Q: The target is a Winkia protein with a putative pyridoxamine 5'-phosphate oxidase domain: MSIPVPFTSLAQVLKNYNSATLITLREGGFAKVMTVDPILKGGKILVANPRQSIKQNVAANNHVTLLWQPLQRHGWTLIVDGYGTIVADLLEIQMHSGMLHRPRAHGDGPAATVY

The starting binder is an antibody Fv: VH: EVQLVESGGGLVQPGGSLRLSCAASGFTYEYDSNHWVRQSPGKGLEWVARIFILDGDTRYADSVKGRFTISADTSKNTAYLQMNSLRAEDTAIYYCSRWVFFSFELEAYWGQGTLVTVSS VL: DIQMTQSPILLSASVGDRVTITCRASQDIFFGLAWYQQRTNGSPRLLIYSANTLQSGVPSRFSGSRSGTDFTLTISSLQPEDIADYYCQQIFSTPRTFGAGTKVEIK

Modelled complex:
Amino acid sequence: MSIPVPFTSLAQVLKNYNSATLITLREGGFAKVMTVDPILKGGKILVANPRQSIKQNVAANNHVTLLWQPLQRHGWTLIVDGYGTIVADLLEIQMHSGMLHRPRAHGDGPAATVY
Amino acid sequence: EVQLVESGGGLVQPGGSLRLSCAASGFTYEYDSNHWVRQSPGKGLEWVARIFILDGDTRYADSVKGRFTISADTSKNTAYLQMNSLRAEDTAIYYCSRWVFFSFELEAYWGQGTLVTVSS
Amino acid sequence: DIQMTQSPILLSASVGDRVTITCRASQDIFFGLAWYQQRTNGSPRLLIYSANTLQSGVPSRFSGSRSGTDFTLTISSLQPEDIADYYCQQIFSTPRTFGAGTKVEIK
């Protein structure tokens, strides 16, 4: 089950989440998966002080995904795809798309918090 | 704007210690870092160390690892460089630099530098 | 460590000339390059970051470009106040290594 989330709703939706998982693409290999604490600023998503391996992945391939797991059992996972840019020790992510997702088997969980 | 003032430089013998301070006037953003960069007479610029203010993450040049420690006190808006086991080759002007993300612009501020002389 | 090879060491030019300074990185740093100006008795001043992004308050005669691991700072029309030392720095990884510098003087 999927519910679209526009960037304009992202700040409100994120009030119900904590840390994110950042997924970046390695050349010819498995994805790099790391816990991050992004913030929203000026129409973009910011990740501070990314590890060098994340900087290399994003600089070579700018496609990134952020995933926030729900805080409540069988809640909605927030998934954001975007384009990353490395600026010194910052990762800027321009949101491409966002959605709330959960499998149908989790339908006994809480309602979505989309505005 | 941020202004940076370095202090704590001076003359010290080899093997001695100094603590440099970098006091910032203004406010700290969540996504900023403090750097120390040194410049020797007749040499260029050398990056020494960095602390990322949000998480306290530190990085060092190999030439100073184990001898220098960078830290920050956010309540005083001040960064420090503790320099131990000083050597003659550590003689330089030490600049404090603060890199700040503000409204999608990266800004870098520099102090005027403080001289460290390591000599017998 | 990533080495930054900067050239020329000394650049003599006339007011109004187009001048270029180059840096080569020893490995890929993508767009992770900054350019600085340092006037006599002054602190470094950030001119350009991310290889080609002009810092606020820097005159538009300054520009930066990248071709692979080769980076160029250009002053389109040299002014008397541009007499300074210029440095590149890779800011992609630590240590954030500097080039050796270029002294720009007016002839």
């Amino acid at each position: 089950m999927s519910i679209p989330v526009p960037f304009t709703s992202l700040a409100q939706v994120l009030k119900n989440y904590n840390s994110a998982t950042l997924i970046t693409l390695r050349e010819g290999g498995f994805a790099k998966v790391m816990t991050v604490d992004p913030i929203l600023k000026g129409g973009k998503i910011l990740v501070a002080n990314p590890r060098q391996s994340i900087k290399q992945n994003v600089a070579a391939n700018n496609h990134v995904t952020l995933l926030w797991q729900p805080l409540q059992r069988h809640g909605w996972t927030l998934i954001v795809d975007g384009y990353g840019t490395i600026v010194a020790d910052l990762l800027e992510i321009q949101m491409h798309s966002g959605m709330l997702h959960r499998p149908r088997a989790h339908g006994d969980g809480p309602a979505a918090t989309v505005y | 704007e941020v202004q940076l003032v370095e202090s704590g430089g001076g003359l010290v013998q080899p093997g001695g210690s100094l603590r440099l301070s970098c006091a910032a006037s203004g406010f700290t953003y969540e996504y900023d870092s403090n750097h120390w960069v040194r410049q020797s007479p007749g040499k260029g610029l050398e990056w020494v160390a960095r602390i990322f203010i949000l998480d306290g993450d530190t990085r060092y040049a190999d030439s100073v690892k184990g001898r220098f420690t960078i830290s920050a006190d956010t309540s005083k808006n001040t960064a420090y460089l503790q320099m131990n086991s000083l050597r003659a080759e550590d003689t330089a002007i030490y600049y404090c630099s603060r890199w700040v993300f503000f409204s999608f612009e990266l800004e870098a501020y520099w102090g005027q530098g403080t001289l460290v002389t390591v000599s017998s | 460590d990533i080495q930054m090879t900067q050239s020329p060491i000394l650049l003599s030019a006339s007011v109004g000339d187009r001048v270029t300074i180059t840096c080569r990185a020893s490995q890929d740093i993508f767009f992770g390059l900054a350019w600085y100006q340092q006037r006599t008795n002054g602190s470094p001043r950030l001119l350009i970051y991310s290889a080609n992004t002009l810092q606020s308050g820097v005159p538009s005669r300054f520009s930066g470009s990248r071709s692979g691991t080769d980076f160029t700072l250009t002053i389109s029309s040299l002014q008397p106040e541009d007499i300074a030392d210029y440095y590149c720095q890779q800011i992609f990884s630590t240590p954030r290594t500097f080039g050796a510098g270029t002294k720009v003087e007016i002839k």

Where does it sit?

A: Across strands and loops around target Ile39 to Asn49 and Val87 to Glu92, and a helix from Gln52 to Ala60. All structures and outcomes here are computed, not measured. Binder residues carry HC (heavy chain) or LC (light chain), unmarked residues are the target's, and numbering is sequential along each chain.

Q: Does HC F52Q + HC F101L + LC S93L make it bind better?

A: No, predicted binding is far worse. HC Phe52 and HC Phe101 originally both rest on Leu90, and LC Ser93 on Gln52. The variant cannot be placed reliably, perhaps because aromatic packing is lost.

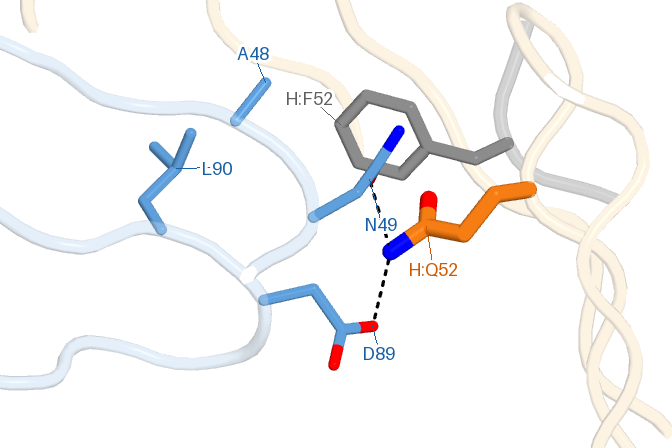
HC F52Q near Ala48, Asn49, Asp89 and Leu90, with the old side chain gray, the new orange and target residues blue. Throughout, dashed lines are the polar contacts of just the one model drawn; some don't hold up in repeat predictions, and the text doesn't count them.

Q: Does HC Y31T + LC F30M + LC R96Y give better affinity than the parent sequence, the best so far?

A: No, much poorer predicted affinity. It removes rings lying against Ile39 and Ala59, plus LC Arg96's salt bridge to Asp89. No dependable pose emerges to show which loss matters.

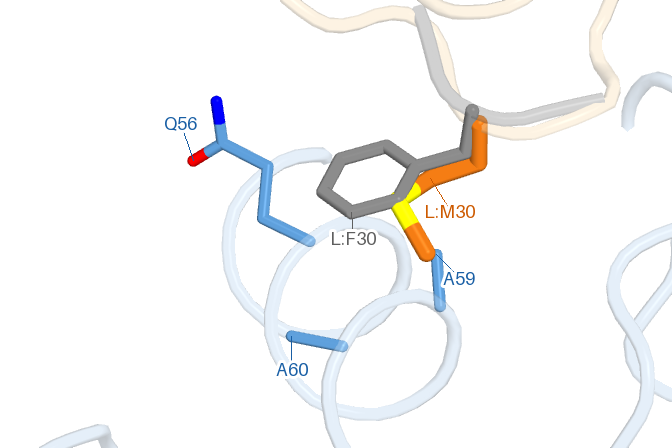
LC F30M overlaid on the earlier pose, near Gln56, Ala59 and Ala60.

Q: Would HC D57M + HC F104T + LC R96H help or hurt the interaction?

A: Hurt badly, in the prediction. The original residues hydrogen-bond to Asn49, cover Lys41, Gly42 and Lys44, and pair with Asp89, respectively. Where their replacements sit is uncertain.

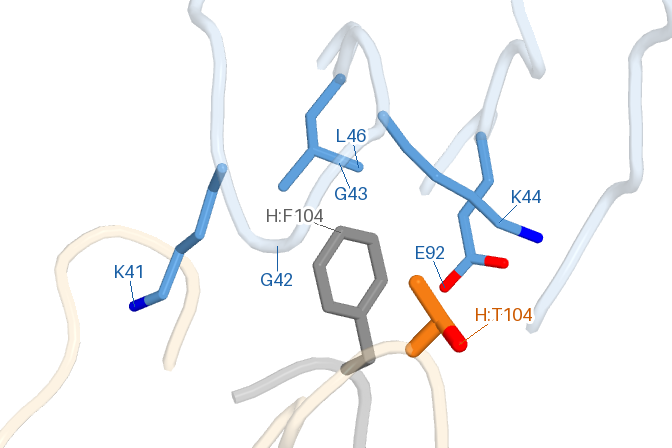
HC F104T near Lys41, Gly42 and Lys44.

Q: HC F101Y + HC F104D + LC Q55A: gain, loss or wash?

A: A predicted gain, making this the parent sequence. HC Tyr101 keeps the ring's packing and adds a hydrogen bond to Glu92, a plausible benefit. HC Asp104 retains Gly42 but brings like charge near Glu92. LC position 55 makes no lasting contact either way.

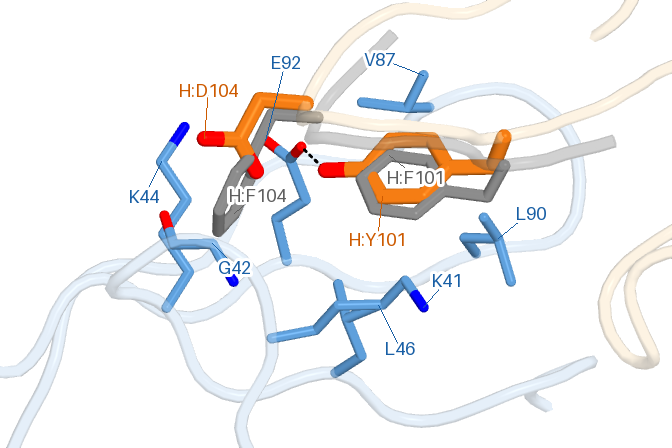
HC F104D and HC F101Y near Gly42, Leu46, Leu90 and Glu92.

Q: Does LC F30L + LC S50M enhance binding?

A: No, it sharply reduces modelled binding, leaving no trustworthy pose. LC Phe30 lies on Ala59 and Ala60, while LC Ser50 grazes Ile86 and Val87. Ring loss or added bulk could be responsible.

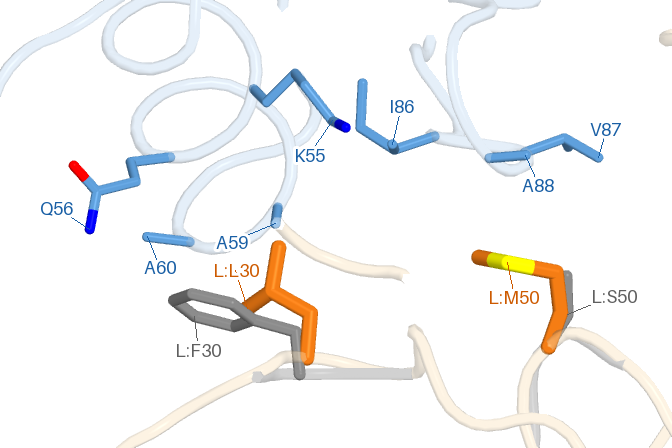
LC F30L and LC S50M overlaid on the earlier pose, near Ala59, Ala60, Ile86 and Val87.

Q: Does HC Y31I + HC L54K + LC F30Y help or hurt?

A: It helps predicted binding, and all three carry forward. HC Ile31 adds Leu46 to its contacts with Ile39, Ala48 and Leu90, suggesting a branched side chain suits this hydrophobic patch. LC Tyr30 stays on the helix, and HC Lys54 has no steady partner. Salt bridges form from HC Glu30 to Lys41 and HC Asp104 to Lys44, though HC Arg50 loses its bridge to Asp89.

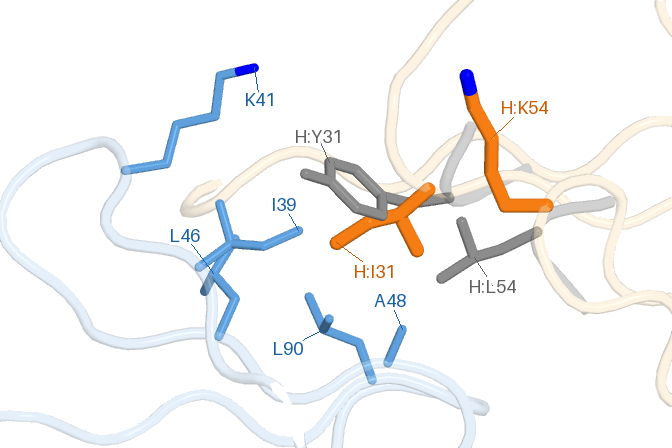
HC Y31I and HC L54K with Ile39, Leu46, Ala48 and Leu90.

Q: Does HC R50K + HC D104E + LC F92R make it bind better?

A: No, it is expected to bind far worse, with no reliable placement. The HC replacements preserve charge but alter geometry near Asn49 and Lys44. LC F92R trades a ring lying on Lys55 for a positive charge, possibly causing repulsion.

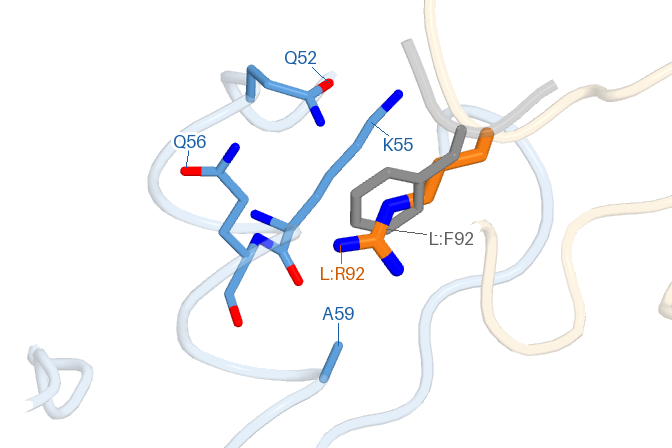
LC F92R near Gln52, Lys55, Gln56 and Ala59.

Q: Does HC D32Y + HC F102E + HC S103P improve affinity?

A: No, predicted affinity is about equal, so the parent sequence stays. HC Glu102 pairs with Lys41, HC Pro103 adds packing on Lys41 and Gly42, and HC Tyr32 finds no partner. But HC Glu30 loses its Lys41 bridge and HC Ile31 sheds some packing, perhaps cancelling the gains.

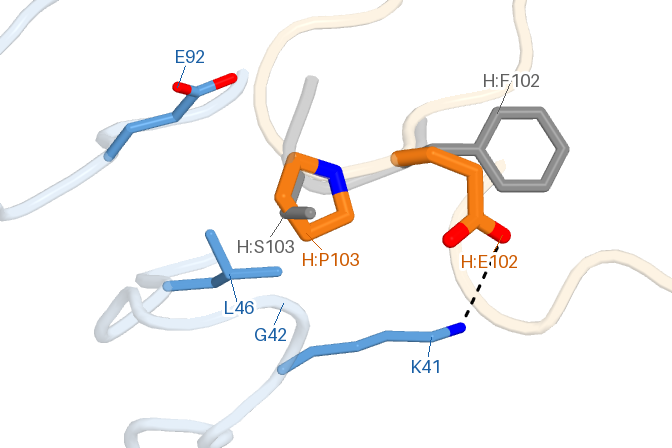
HC S103P and HC F102E near Lys41, Gly42, Leu46 and Glu92.

Q: Would HC R50H + HC Y101M + LC F92D help or hurt the interaction?

A: Hurt severely, as modelled. In the parent sequence, HC Arg50 bonds to Asn49, LC Phe92 covers the helix, and HC Tyr101 now lies along Ala88 to Leu90, bonding to Asp89's backbone. Replacing them together leaves the pose unresolved.

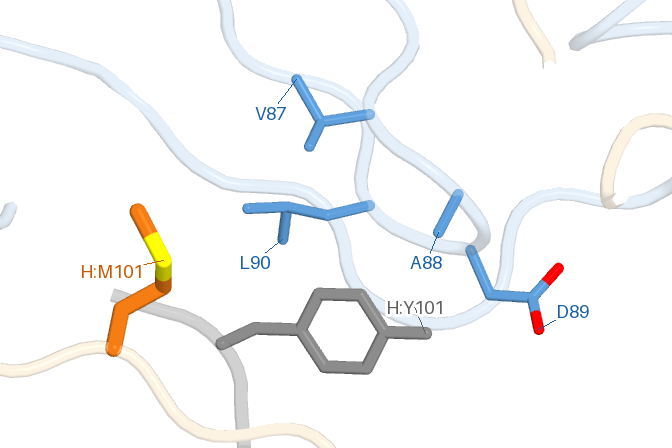
HC Y101M overlaid on the earlier pose, near Val87 to Leu90.

Q: Quick check on HC I31Y + LC I91V + LC F92W: gain, loss or wash?

A: A predicted loss. LC Trp92 adds Ile86 and LC Val91 keeps Ala88. HC Tyr31 bonds to Asp37's backbone but gives up Leu46, and the bridges to Lys41 and Lys44 disappear, which may outweigh the additions.

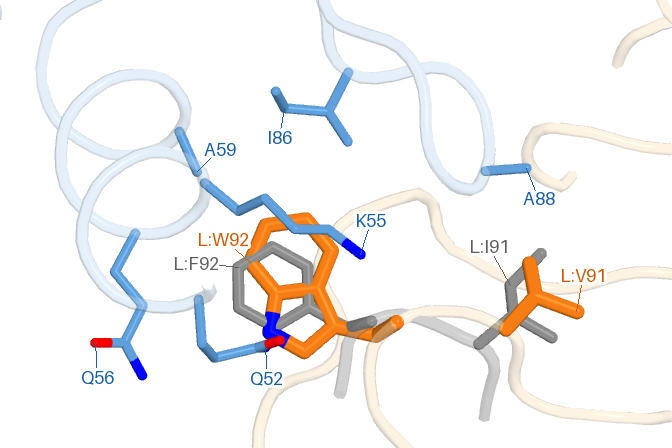
LC F92W and LC I91V near Lys55, Ile86 and Ala88.

Q: Does HC S103R + LC Y30M + LC S93N enhance binding?

A: No, computed binding falls steeply. LC Asn93 gains a hydrogen bond to Lys55, but LC Met30 leaves Ala60 for Val58 and Ile86. HC Arg103 loses serine's Leu46 contact, and the Lys44 bridge breaks. Arginine may be unwelcome beside those lysines at 41 and 44.

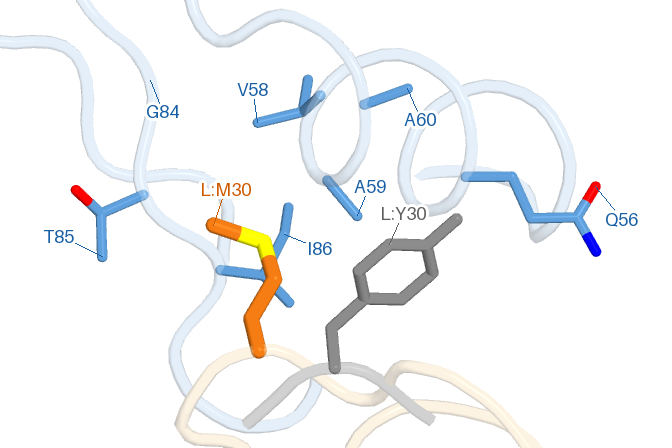
LC Y30M near Val58, Ala59, Ala60 and Ile86.

Q: Does HC S103P + LC R96Y help or hurt?

A: It helps in the prediction and becomes the parent sequence. HC Pro103 trades Leu46 for Lys41 and Gly42, perhaps stiffening its own loop. LC Tyr96 exchanges a salt bridge for packing on Asp89 and hydrogen bonds to Asp89 and Lys55, while HC Arg50 regains its Asp89 bridge. Both replacements appear in earlier, discarded steps, so context matters.

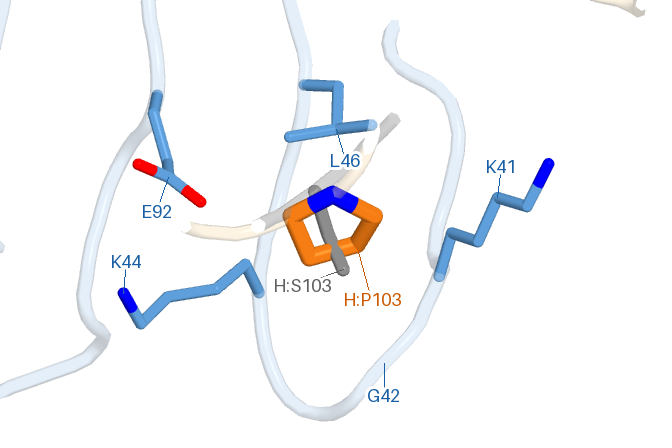
HC S103P near Lys41, Gly42 and Leu46.

Q: Does HC Y101L + HC F102Y + LC F92M make it bind better?

A: No, predicted binding is far worse. The pose shifts, HC Leu101 keeps only Leu90, and LC Met92 loses Gln56 and Ala59. HC Tyr102 remains marginal. The lost rings may hold the binder's orientation.

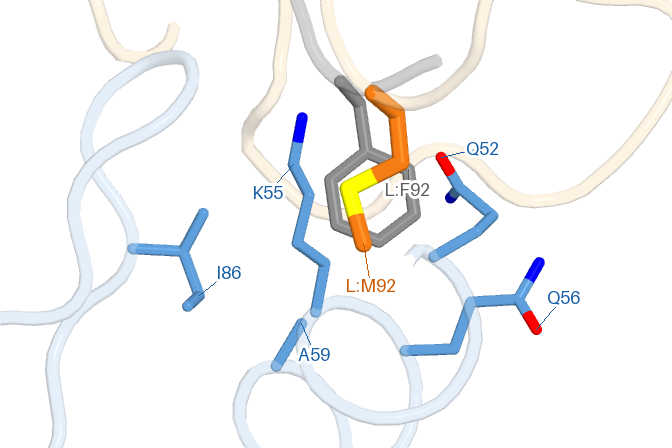
LC F92M near Lys55, Gln56 and Ala59.

Q: Does HC F52P + HC L106F + LC Y96L give better affinity?

A: No, poorer expected affinity. HC Phe106 still meets Val87, but HC Pro52 loses Ala48 and Asp89, and LC Leu96 holds neither Lys55 nor Asp89. Uncovering Asp89 is a plausible cost.

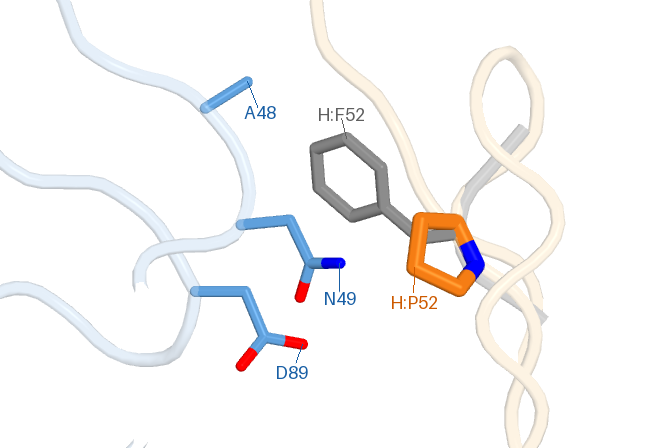
HC F52P near Ala48, Asn49 and Asp89.

Q: Would LC Y30R + LC Y96R help or hurt the interaction?

A: Hurt, by the prediction. LC Arg30 bonds to Ala59's backbone but drops tyrosine's contacts with Gln56 and Ala60. LC Arg96 restores its Asp89 bridge while losing Lys55. Together, the arginines seem to fit less well than the rings.

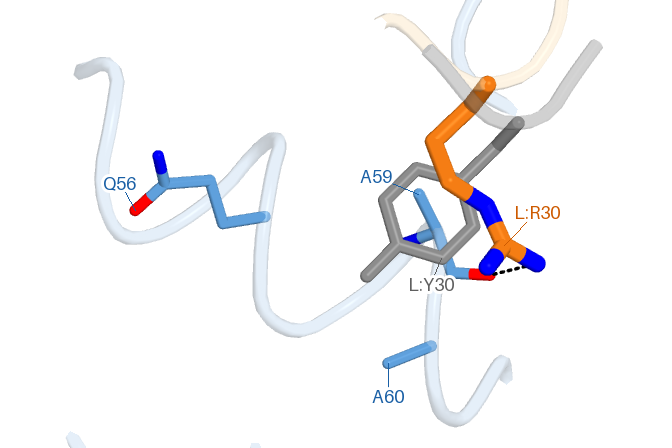
LC Y30R near Gln56, Ala59 and Ala60.

Q: HC F52Y + LC S50L + LC Y96D: gain, loss or wash?

A: A computed loss. HC Tyr52 adds bonds to the Asn49 and Asp89 backbones, and LC Leu50 settles against Thr85 and Val87. But LC Asp96 loses tyrosine's contacts, probably being too short and sharing Asp89's charge.

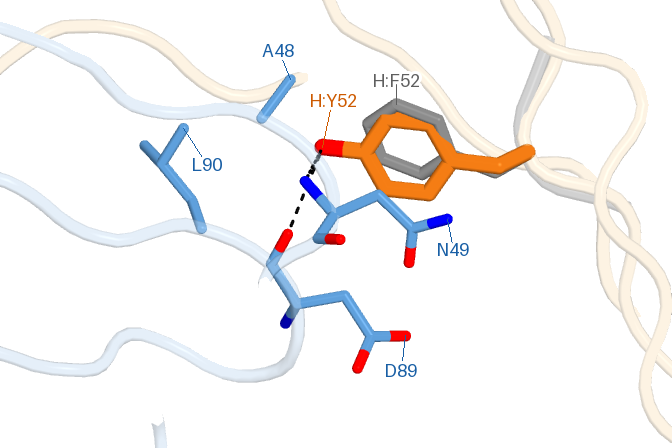
HC F52Y near Ala48, Asn49 and Asp89.

Q: Does HC E30R + HC P103T + LC F92L enhance binding?

A: No, it reduces predicted binding. Reversing HC Glu30's charge removes its Lys41 bridge and Ile39 contact, HC Thr103 only brushes Lys41 and Gly42, and LC Leu92 holds just Lys55. Any of these could contribute.

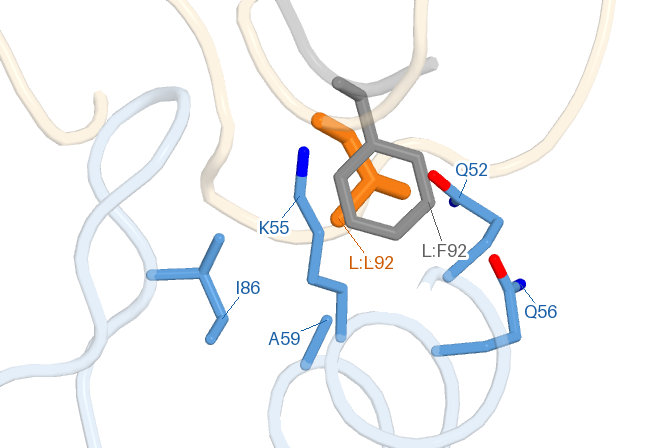
LC F92L near Gln52, Lys55, Gln56 and Ala59.

Q: Which design is best overall?

A: The one from the HC S103P + LC R96Y step, predicted to bind far better than the start, in a confident pose. It carries Y31I + L54K + F101Y + S103P + F104D on HC and F30Y + Q55A + R96Y on LC: VH: EVQLVESGGGLVQPGGSLRLSCAASGFTYEIDSNHWVRQSPGKGLEWVARIFIKDGDTRYADSVKGRFTISADTSKNTAYLQMNSLRAEDTAIYYCSRWVYFPDELEAYWGQGTLVTVSS VL: DIQMTQSPILLSASVGDRVTITCRASQDIYFGLAWYQQRTNGSPRLLIYSANTLASGVPSRFSGSRSGTDFTLTISSLQPEDIADYYCQQIFSTPYTFGAGTKVEIK

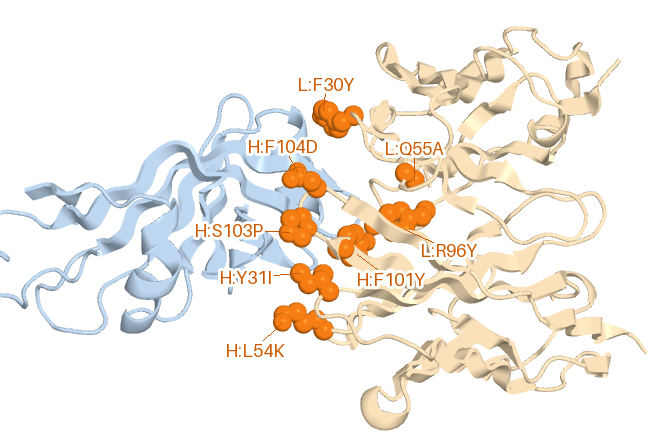
The final complex, with the target pale blue, the binder pale orange and changed side chains as orange spheres.

Q: What does this target want from a binder?

A: The predictions favor surrounding Asp89 with rings at HC Phe52, HC Tyr101 and LC Tyr96, while HC Arg50 supplies the countercharge and joins HC Asp55 and HC Asp57 in bonding to Asn49. They favor LC Tyr30 and LC Phe92 on the helix, branched HC Ile31 on the hydrophobic patch, HC Pro103 against Gly42, and acidic HC Glu30 and HC Asp104 facing Lys41 and Lys44.

They disfavor removing those rings, adding positive charge beside those lysines, or putting an acid at LC position 96. Since every step combines replacements, these single-position preferences remain inferences.